# Side-chain swaps in a nanobody against a Neisseriaceae periplasmic protein

The target is a periplasmic protein from Neisseriaceae, or possibly one domain of it. Its site combines helical surfaces with an adjoining loop, mixing hydrophobic and charged side chains.

Target sequence: MFNAKQRRFLRAAAVSGLLCGQPFLPAAALNIQDFQPNCDIRQLRLSREQYEELRSLRGEYKQAVERLNAQNRHSERARRDHLLRILSSSQFDERLAHRYIGERYETGLQFAEEELGIQYKFYQLLNPQQQRVWVQKCLT

Starting nanobody (VHH): EVQLVESGGGLVQPGRSLTLSCAASGFTVSSAIVGWYRQAPGKQRELVAAIKGRRTQYADSVKGRFTISRDNAKNSIYLQMNSLRPEDTALYYCAASLLGGIVDYWGQGTQVTVSS

Predicted starting complex, target first:
Amino acid sequence: MFNAKQRRFLRAAAVSGLLCGQPFLPAAALNIQDFQPNCDIRQLRLSREQYEELRSLRGEYKQAVERLNAQNRHSERARRDHLLRILSSSQFDERLAHRYIGERYETGLQFAEEELGIQYKFYQLLNPQQQRVWVQKCLT
Amino acid sequence: EVQLVESGGGLVQPGRSLTLSCAASGFTVSSAIVGWYRQAPGKQRELVAAIKGRRTQYADSVKGRFTISRDNAKNSIYLQMNSLRPEDTALYYCAASLLGGIVDYWGQGTQVTVSS
Repeated sequence: MFNAKQRRFLRAAAVSGLLCGQPFLPAAALNIQDFQPNCDIRQLRLSREQYEELRSLRGEYKQAVERLNAQNRHSERARRDHLLRILSSSQFDERLAHRYIGERYETGLQFAEEELGIQYKFYQLLNPQQQRVWVQKCLT
Repeated sequence: EVQLVESGGGLVQPGRSLTLSCAASGFTVSSAIVGWYRQAPGKQRELVAAIKGRRTQYADSVKGRFTISRDNAKNSIYLQMNSLRPEDTALYYCAASLLGGIVDYWGQGTQVTVSS
């Protein structure tokens, strides 16, 4: 039997009626909506050195997005081929279905982890006063 | 240097349509999270719509009426606003996150006024 966290995850993954207005999965990574609308990096008054570190982090993010996009393009056909195999089989193949579901979420989880790591690095380049402003404006 | 320049705002009657444009420079819109926020007088700024990768997000109050899109060749994003209502009256900002969620850049804003 799945625990409460696993049941919540499975419910989100199994949402039916997906033609329009589909909900995002509850296990989704950070979204722009996770930050307060008043979150504005200019209020942190970053030093020149901090802006240089920020430029490096933006480069890391750009590369992570490019890897995700390339990975999605590469795997899209394979994913559709797996789906066709599952649907067209004379019997429901639970092992192939489980693999299909796992692969579909694994790429997203890996990217979400990279995103969170970049957010962490950004927070850590701030001094304590800047961190306090960031929390007040972006998280609360 | 990063810049976001909004255009296309104006005064329109209820039920009419507008398209907002945001020209971006200094970064590639396809590698960022980009979107539209709005702020009505006396209210907090709110998210209207965003694009992250191939996914779009909308505020509940605009779903079905507004459409965000991205043109990578022109390095621009757009907000198509249909069936406008007086409550859509606000200053609309183009916004970008180059850090995976935190908005780092804001435009100057373009005013949309929906009135008889």

All structures and binding outcomes here are computed, and none has been measured. Numbering runs sequentially along each chain and follows no antibody scheme.

Initially, the binder's CDR3 loop lies against target R58, Q119, F122 and W134, its framework meets target I32 and P37, and its CDR2 reaches target E115. Each mutant is made from the working design, the best so far, and compared with it. Swaps always name binder residues.

## R55I + L98W + G101Y

Binder R55 has no steady partner, L98 rests on target R58, and G101 grazes target I32, F35 and Q119. The mutant comes out behind in the prediction and has no reliable pose. Two new aromatic rings may crowd CDR3, but no swap can be singled out.

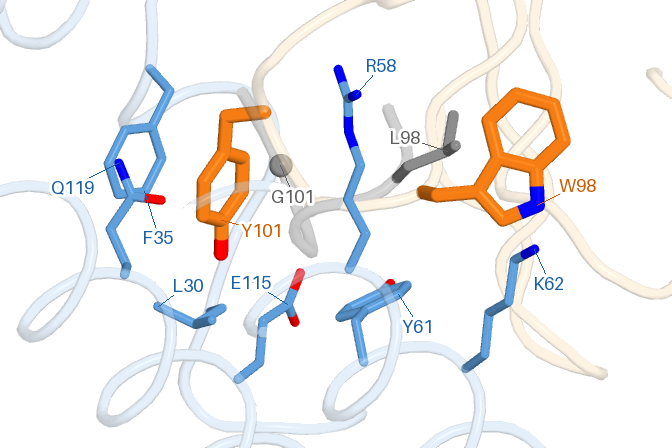
G101Y and L98W near target F35, R58 and Q119, with old side chains gray, new ones orange and target residues blue. Here and below, any dashes link polar atoms that lie close in one sampled model; only those that persist from model to model count as bonds in the text.

## I102N

In CDR3, I102 sits among target F35, C39, Q119, F122 and W134. Asparagine puts the mutant behind in the prediction. Its placement is uncertain, but an amide in this largely nonpolar patch probably gives up water without finding enough hydrogen bonds in return.

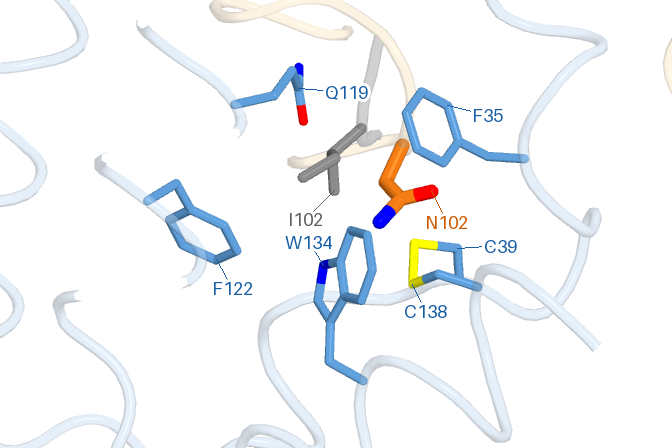
I102N laid onto the earlier pose, among target F35, C39, F122 and W134.

## T56I + Y58I + L98Y

In CDR2, T56 makes no lasting contact and Y58 brushes target Q33, while in CDR3, L98 leans on target R58. The prediction places this mutant behind, without a dependable pose. A ring may fit poorly at position 98, though the CDR2 swaps could also contribute.

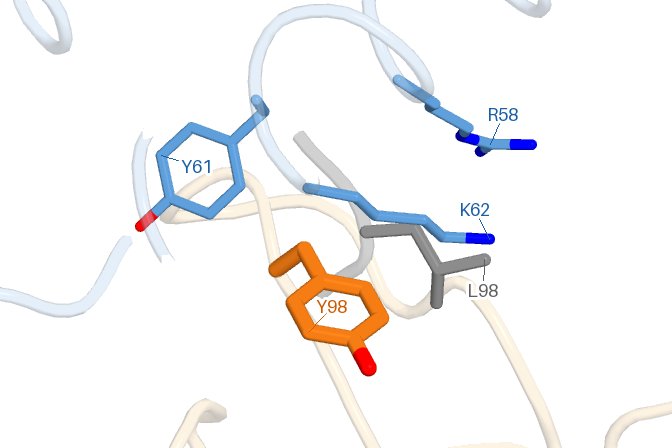
L98Y beside target R58, Y61 and K62.

## S31G + A50K + G100P

Binder S31, in CDR1, skims the target helix around V65, A50 lies against target I32, and G100 lightly touches target L30, Y61, E115 and Q119. Together the swaps come out behind, with no trustworthy contacts to inspect. Lysine beside a hydrophobic residue and proline in place of flexible glycine are both plausible costs.

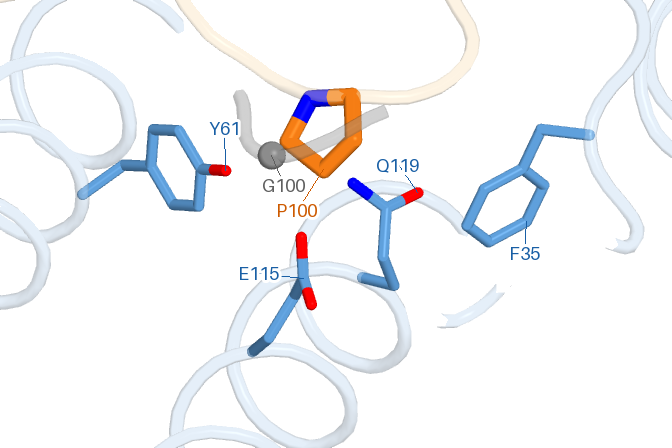
G100P near target F35, Y61, E115 and Q119.

## S97V + L99M + G101L

Within CDR3, S97 and G101 make only glancing contacts. L99 nestles among target L54, L57, R58 and F122, and its backbone hydrogen-bonds to target Q119. This mutant falls behind in the prediction. It cannot be placed with confidence, so the cause stays open.

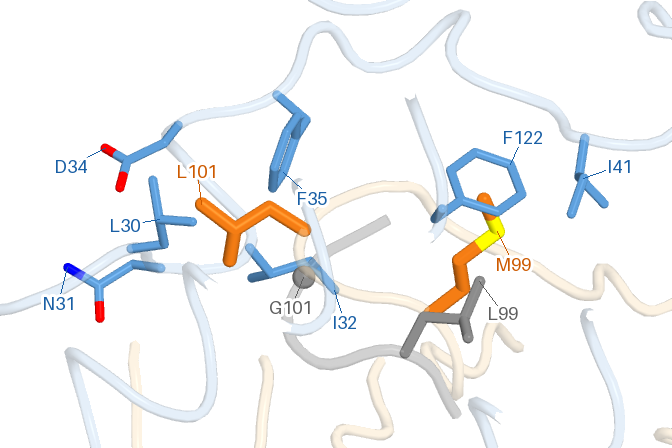
L99M and G101L laid onto the earlier pose, near target I32, F35, I41 and F122.

## G53F

G53, in CDR2, has no regular contact with the target. With phenylalanine there, the mutant comes out ahead in the prediction. The ring settles against target V65, L68 and F111, probably burying a hydrophobic patch that glycine cannot reach. G53F enters the working design.

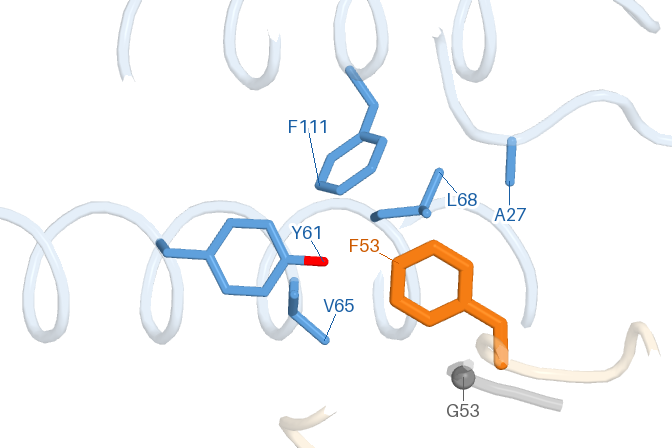
G53F with target Y61, V65, L68 and F111.

## K52I

Neighbouring K52 forms a salt bridge with target E115 and a hydrogen bond to the backbone of target L30. The mutant lands far behind in the prediction, and its pose is unresolved. Isoleucine can make neither interaction, which suggests that the lysine's charged tip helps anchor CDR2.

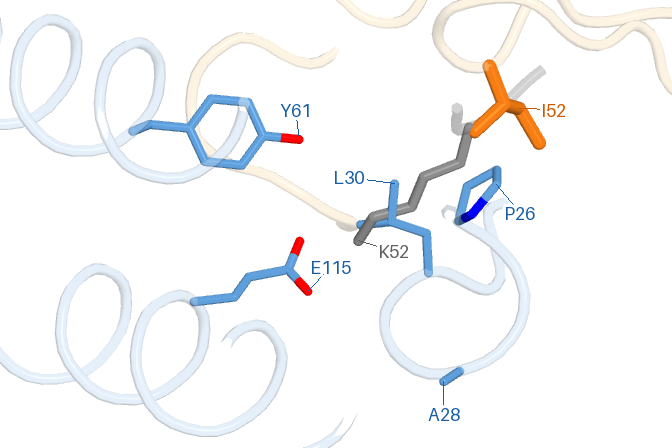
K52I near target L30, Y61 and E115.

## R54D

Also in CDR2, R54 only grazes target C20, G21, Q22 and N72. Reversing its charge leaves the prediction about level, and the swap is not kept. Aspartate finds no steady partner, as would be expected of a peripheral position.

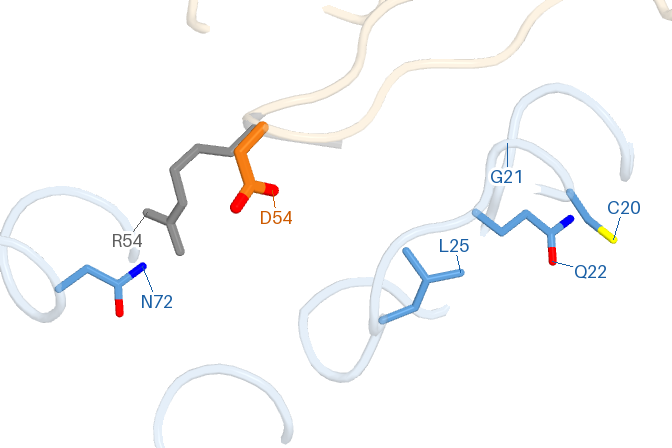
R54D near target C20, G21, Q22 and N72.

## L98W

Here the swap of binder L98, which rests on target R58, stands alone. It comes out far behind. No reliable pose emerges, but the rigid indole may be too bulky for the space leucine fills, consistent with both earlier mutants carrying a ring here.

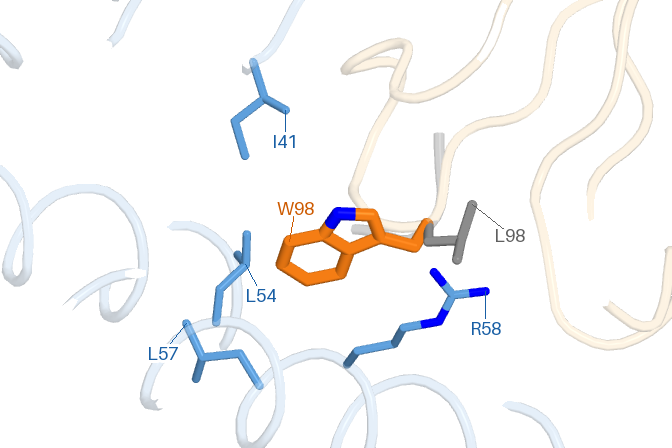
L98W among target I41, L54, L57 and R58.

## R55T + L99F + I102N

Binder R55 now brushes target L25, while L99 and I102 occupy hydrophobic surfaces that share target F122. The prediction puts the mutant far behind and leaves its placement unclear. I102N already loses on its own, so the result says little about the other swaps.

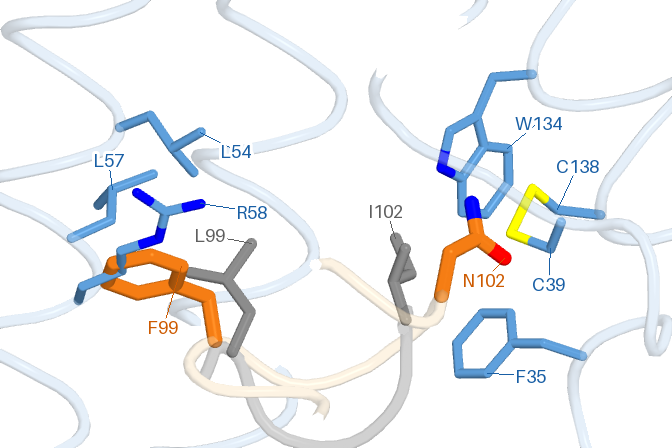
L99F and I102N laid onto the earlier pose, near target F35, L54, L57 and W134.

## F53W + R54F + V103A

Binder F53 covers target V65, L68 and F111, R54 lies at the rim, and V103 in CDR3 meets target I32. This combination comes out far behind, with no settled pose. Adjacent large rings could crowd CDR2, or alanine could give up useful packing.

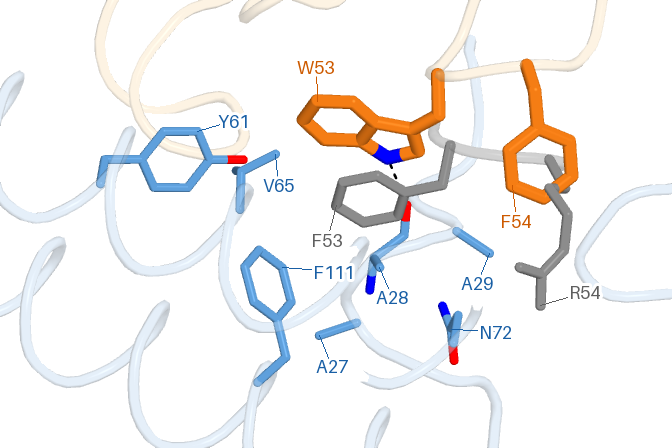
F53W and R54F near target Y61, V65, N72 and F111.

## V34M + R54G + G101R

V34 in CDR1 has no steady target contact, and binder R54 and G101 touch only lightly. The mutant comes out ahead in the prediction, and all three swaps are carried forward.

R101 forms a salt bridge with target D34, lies against target W134 and hydrogen-bonds to the backbone of target C138. Binder F53 also gains target Y61. Arginine supplies the most visible change, but M34 and G54, though without steady contacts, might influence loop shape.

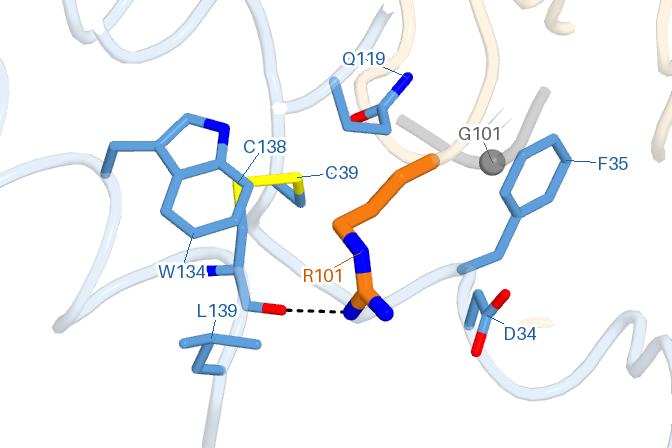
G101R with target D34, W134 and C138.

## S31Y

Binder S31 skims target Y61, K62, V65 and E66. Tyrosine comes out roughly even, so serine stays. The ring does lie along target K62, V65 and E66, but covering this partly charged surface may cost as much in lost hydration as it returns in packing.

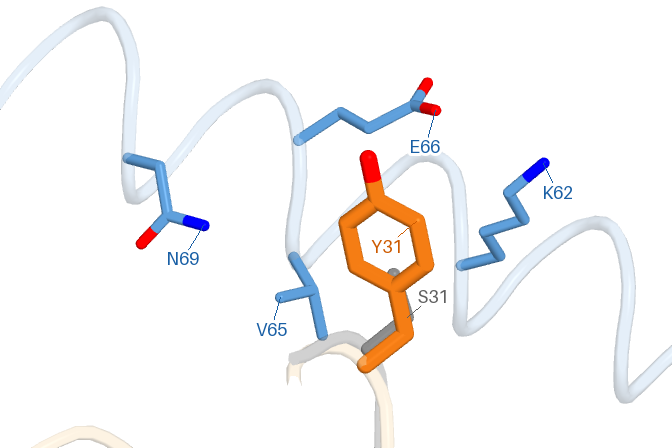
S31Y beside target K62, V65, E66 and N69.

## S31T + R55N + R101A

Binder S31 and R55 make only faint contacts, whereas R101 engages target D34, W134 and C138. The prediction puts this mutant ahead, and it becomes the working design.

A101 tucks against target Q119 and F122, its backbone hydrogen-bonding to target W134. Binder T31 meets target K62 and V65, L99 gains target Y61, and N55 has no steady partner. A like-charge approach between binder R45 and target R42 also disappears. A closer CDR3 fit may outweigh the lost salt bridge, although the swaps' contributions cannot be separated.

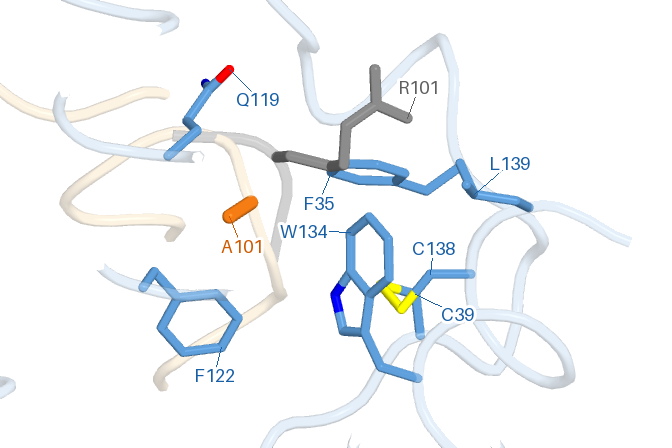
R101A among target Q119, F122, W134 and C138.

## F53V + L99M + G100Y

Binder F53 now covers target Y61, V65 and F111, and L99 touches target Y61 and F122. The backbones of L99 and G100 both bond to target Q119. The mutant trails far behind in the prediction.

V53 and M99 keep hydrophobic partners, and Y100 reaches the target loop, hydrogen-bonding to N31 and D34. However, both backbone bonds to target Q119 vanish, and binder A101 loses its packing. The tyrosine may win its contacts by displacing CDR3.

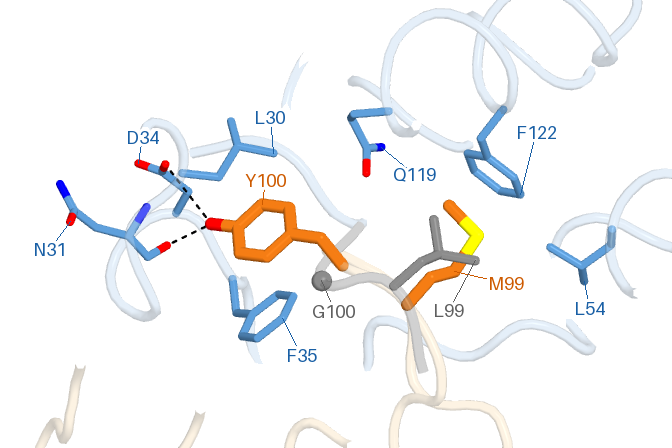
L99M and G100Y with target N31, D34, L54, Q119 and F122.

## K52Q + F53M + L98Q

Binder K52 pairs with target E115, F53 covers the patch around target V65, and L98 rests on target R58. These swaps come out far behind. Q52 hydrogen-bonds to target Y61, M53 touches target V65, L68 and N69, and Q98 stays on target R58. The missing salt bridge is a likely contributor, in keeping with K52I.

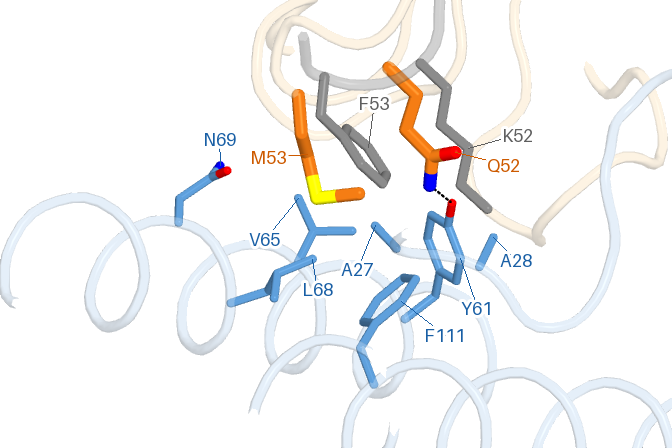
F53M and K52Q near target Y61, V65, L68 and N69.

## G100A + V103W + D104S

In CDR3, G100 bonds to target Q119, V103 pairs backbone to backbone with target C39 and I41, and D104 forms a salt bridge with target R58. In the prediction, the mutant falls far behind.

W103 keeps the backbone pairing and touches target I32, while A100 meets target L30. Positions 99 and 100 lose their bonds to target Q119, and S104 offers target R58 only a hydrogen bond. Both a shifted loop and the lost charge pair may matter.

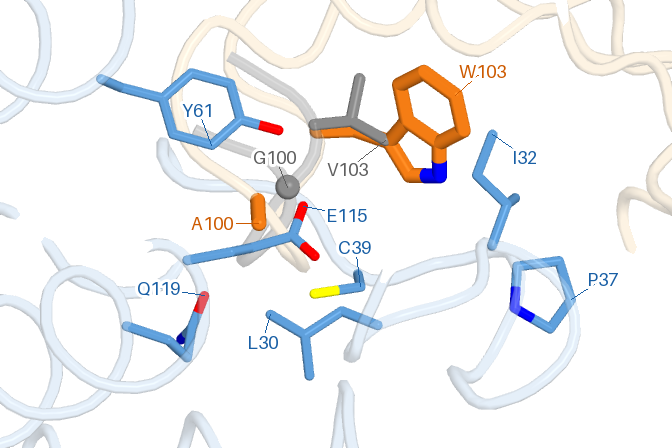
V103W and G100A near target L30, I32, C39 and Q119.

## F53L + L99V + A101L

Binder F53 and L99 share target Y61, and A101 sits against target Q119 and F122. This mutant comes out about level and is not adopted. L53 covers target V65, L68 and F111, V99 contacts target L54, L57, R58 and Y61, and L101 retains alanine's partners. Although binder G100 loses its bond to target Q119, V99 keeps one. These hydrophobic exchanges appear tolerable together, though gains and losses may cancel.

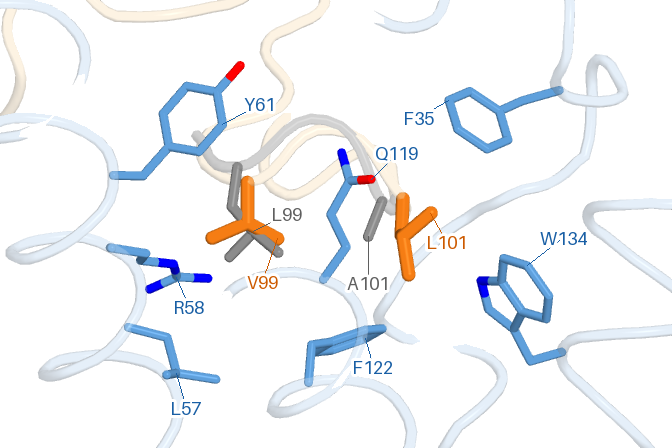
L99V and A101L with target L57, Y61, Q119, F122 and W134.

## What the target wants from a binder

The best design carries S31T + V34M + G53F + R54G + R55N + G101A. It comes out far ahead of the start in the prediction, with moderate confidence in the modelled interface.

Final sequence: EVQLVESGGGLVQPGRSLTLSCAASGFTVSTAIMGWYRQAPGKQRELVAAIKFGNTQYADSVKGRFTISRDNAKNSIYLQMNSLRPEDTALYYCAASLLGAIVDYWGQGTQVTVSS

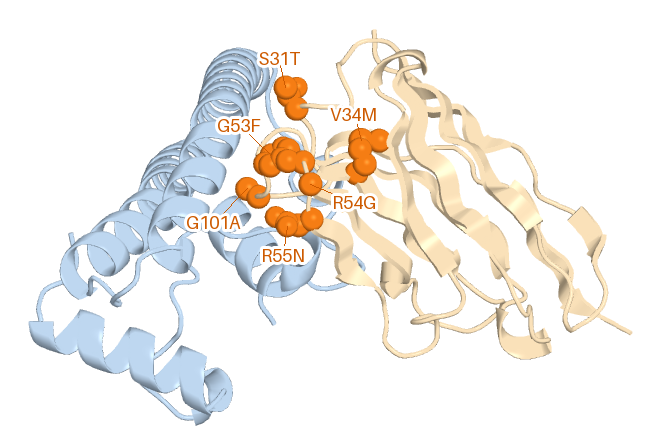
The whole final complex, with the target pale blue, the binder pale orange and side chains that differ from the start as orange spheres.

In CDR2, the predictions favor lysine at 52, facing target E115, and a hydrophobic side chain at 53, with phenylalanine best supported, over target V65 and F111. In CDR3, they favor leucine at 98 against target R58 and isoleucine at 102 beside target F122. Single swaps back each of these choices.

Combined swaps suggest, less firmly, a branched aliphatic residue at binder position 99, glycine at 100 and aspartate at 104, with CDR3 backbone bonds to target C39, I41 and Q119 preserved. Alanine suits position 101, though larger residues can be accommodated.

The predictions disfavor removing the charge at binder position 52, placing a large ring at 98 or making 102 polar. Extra contacts do not reliably help, especially when they come at the expense of CDR3's backbone hydrogen bonds.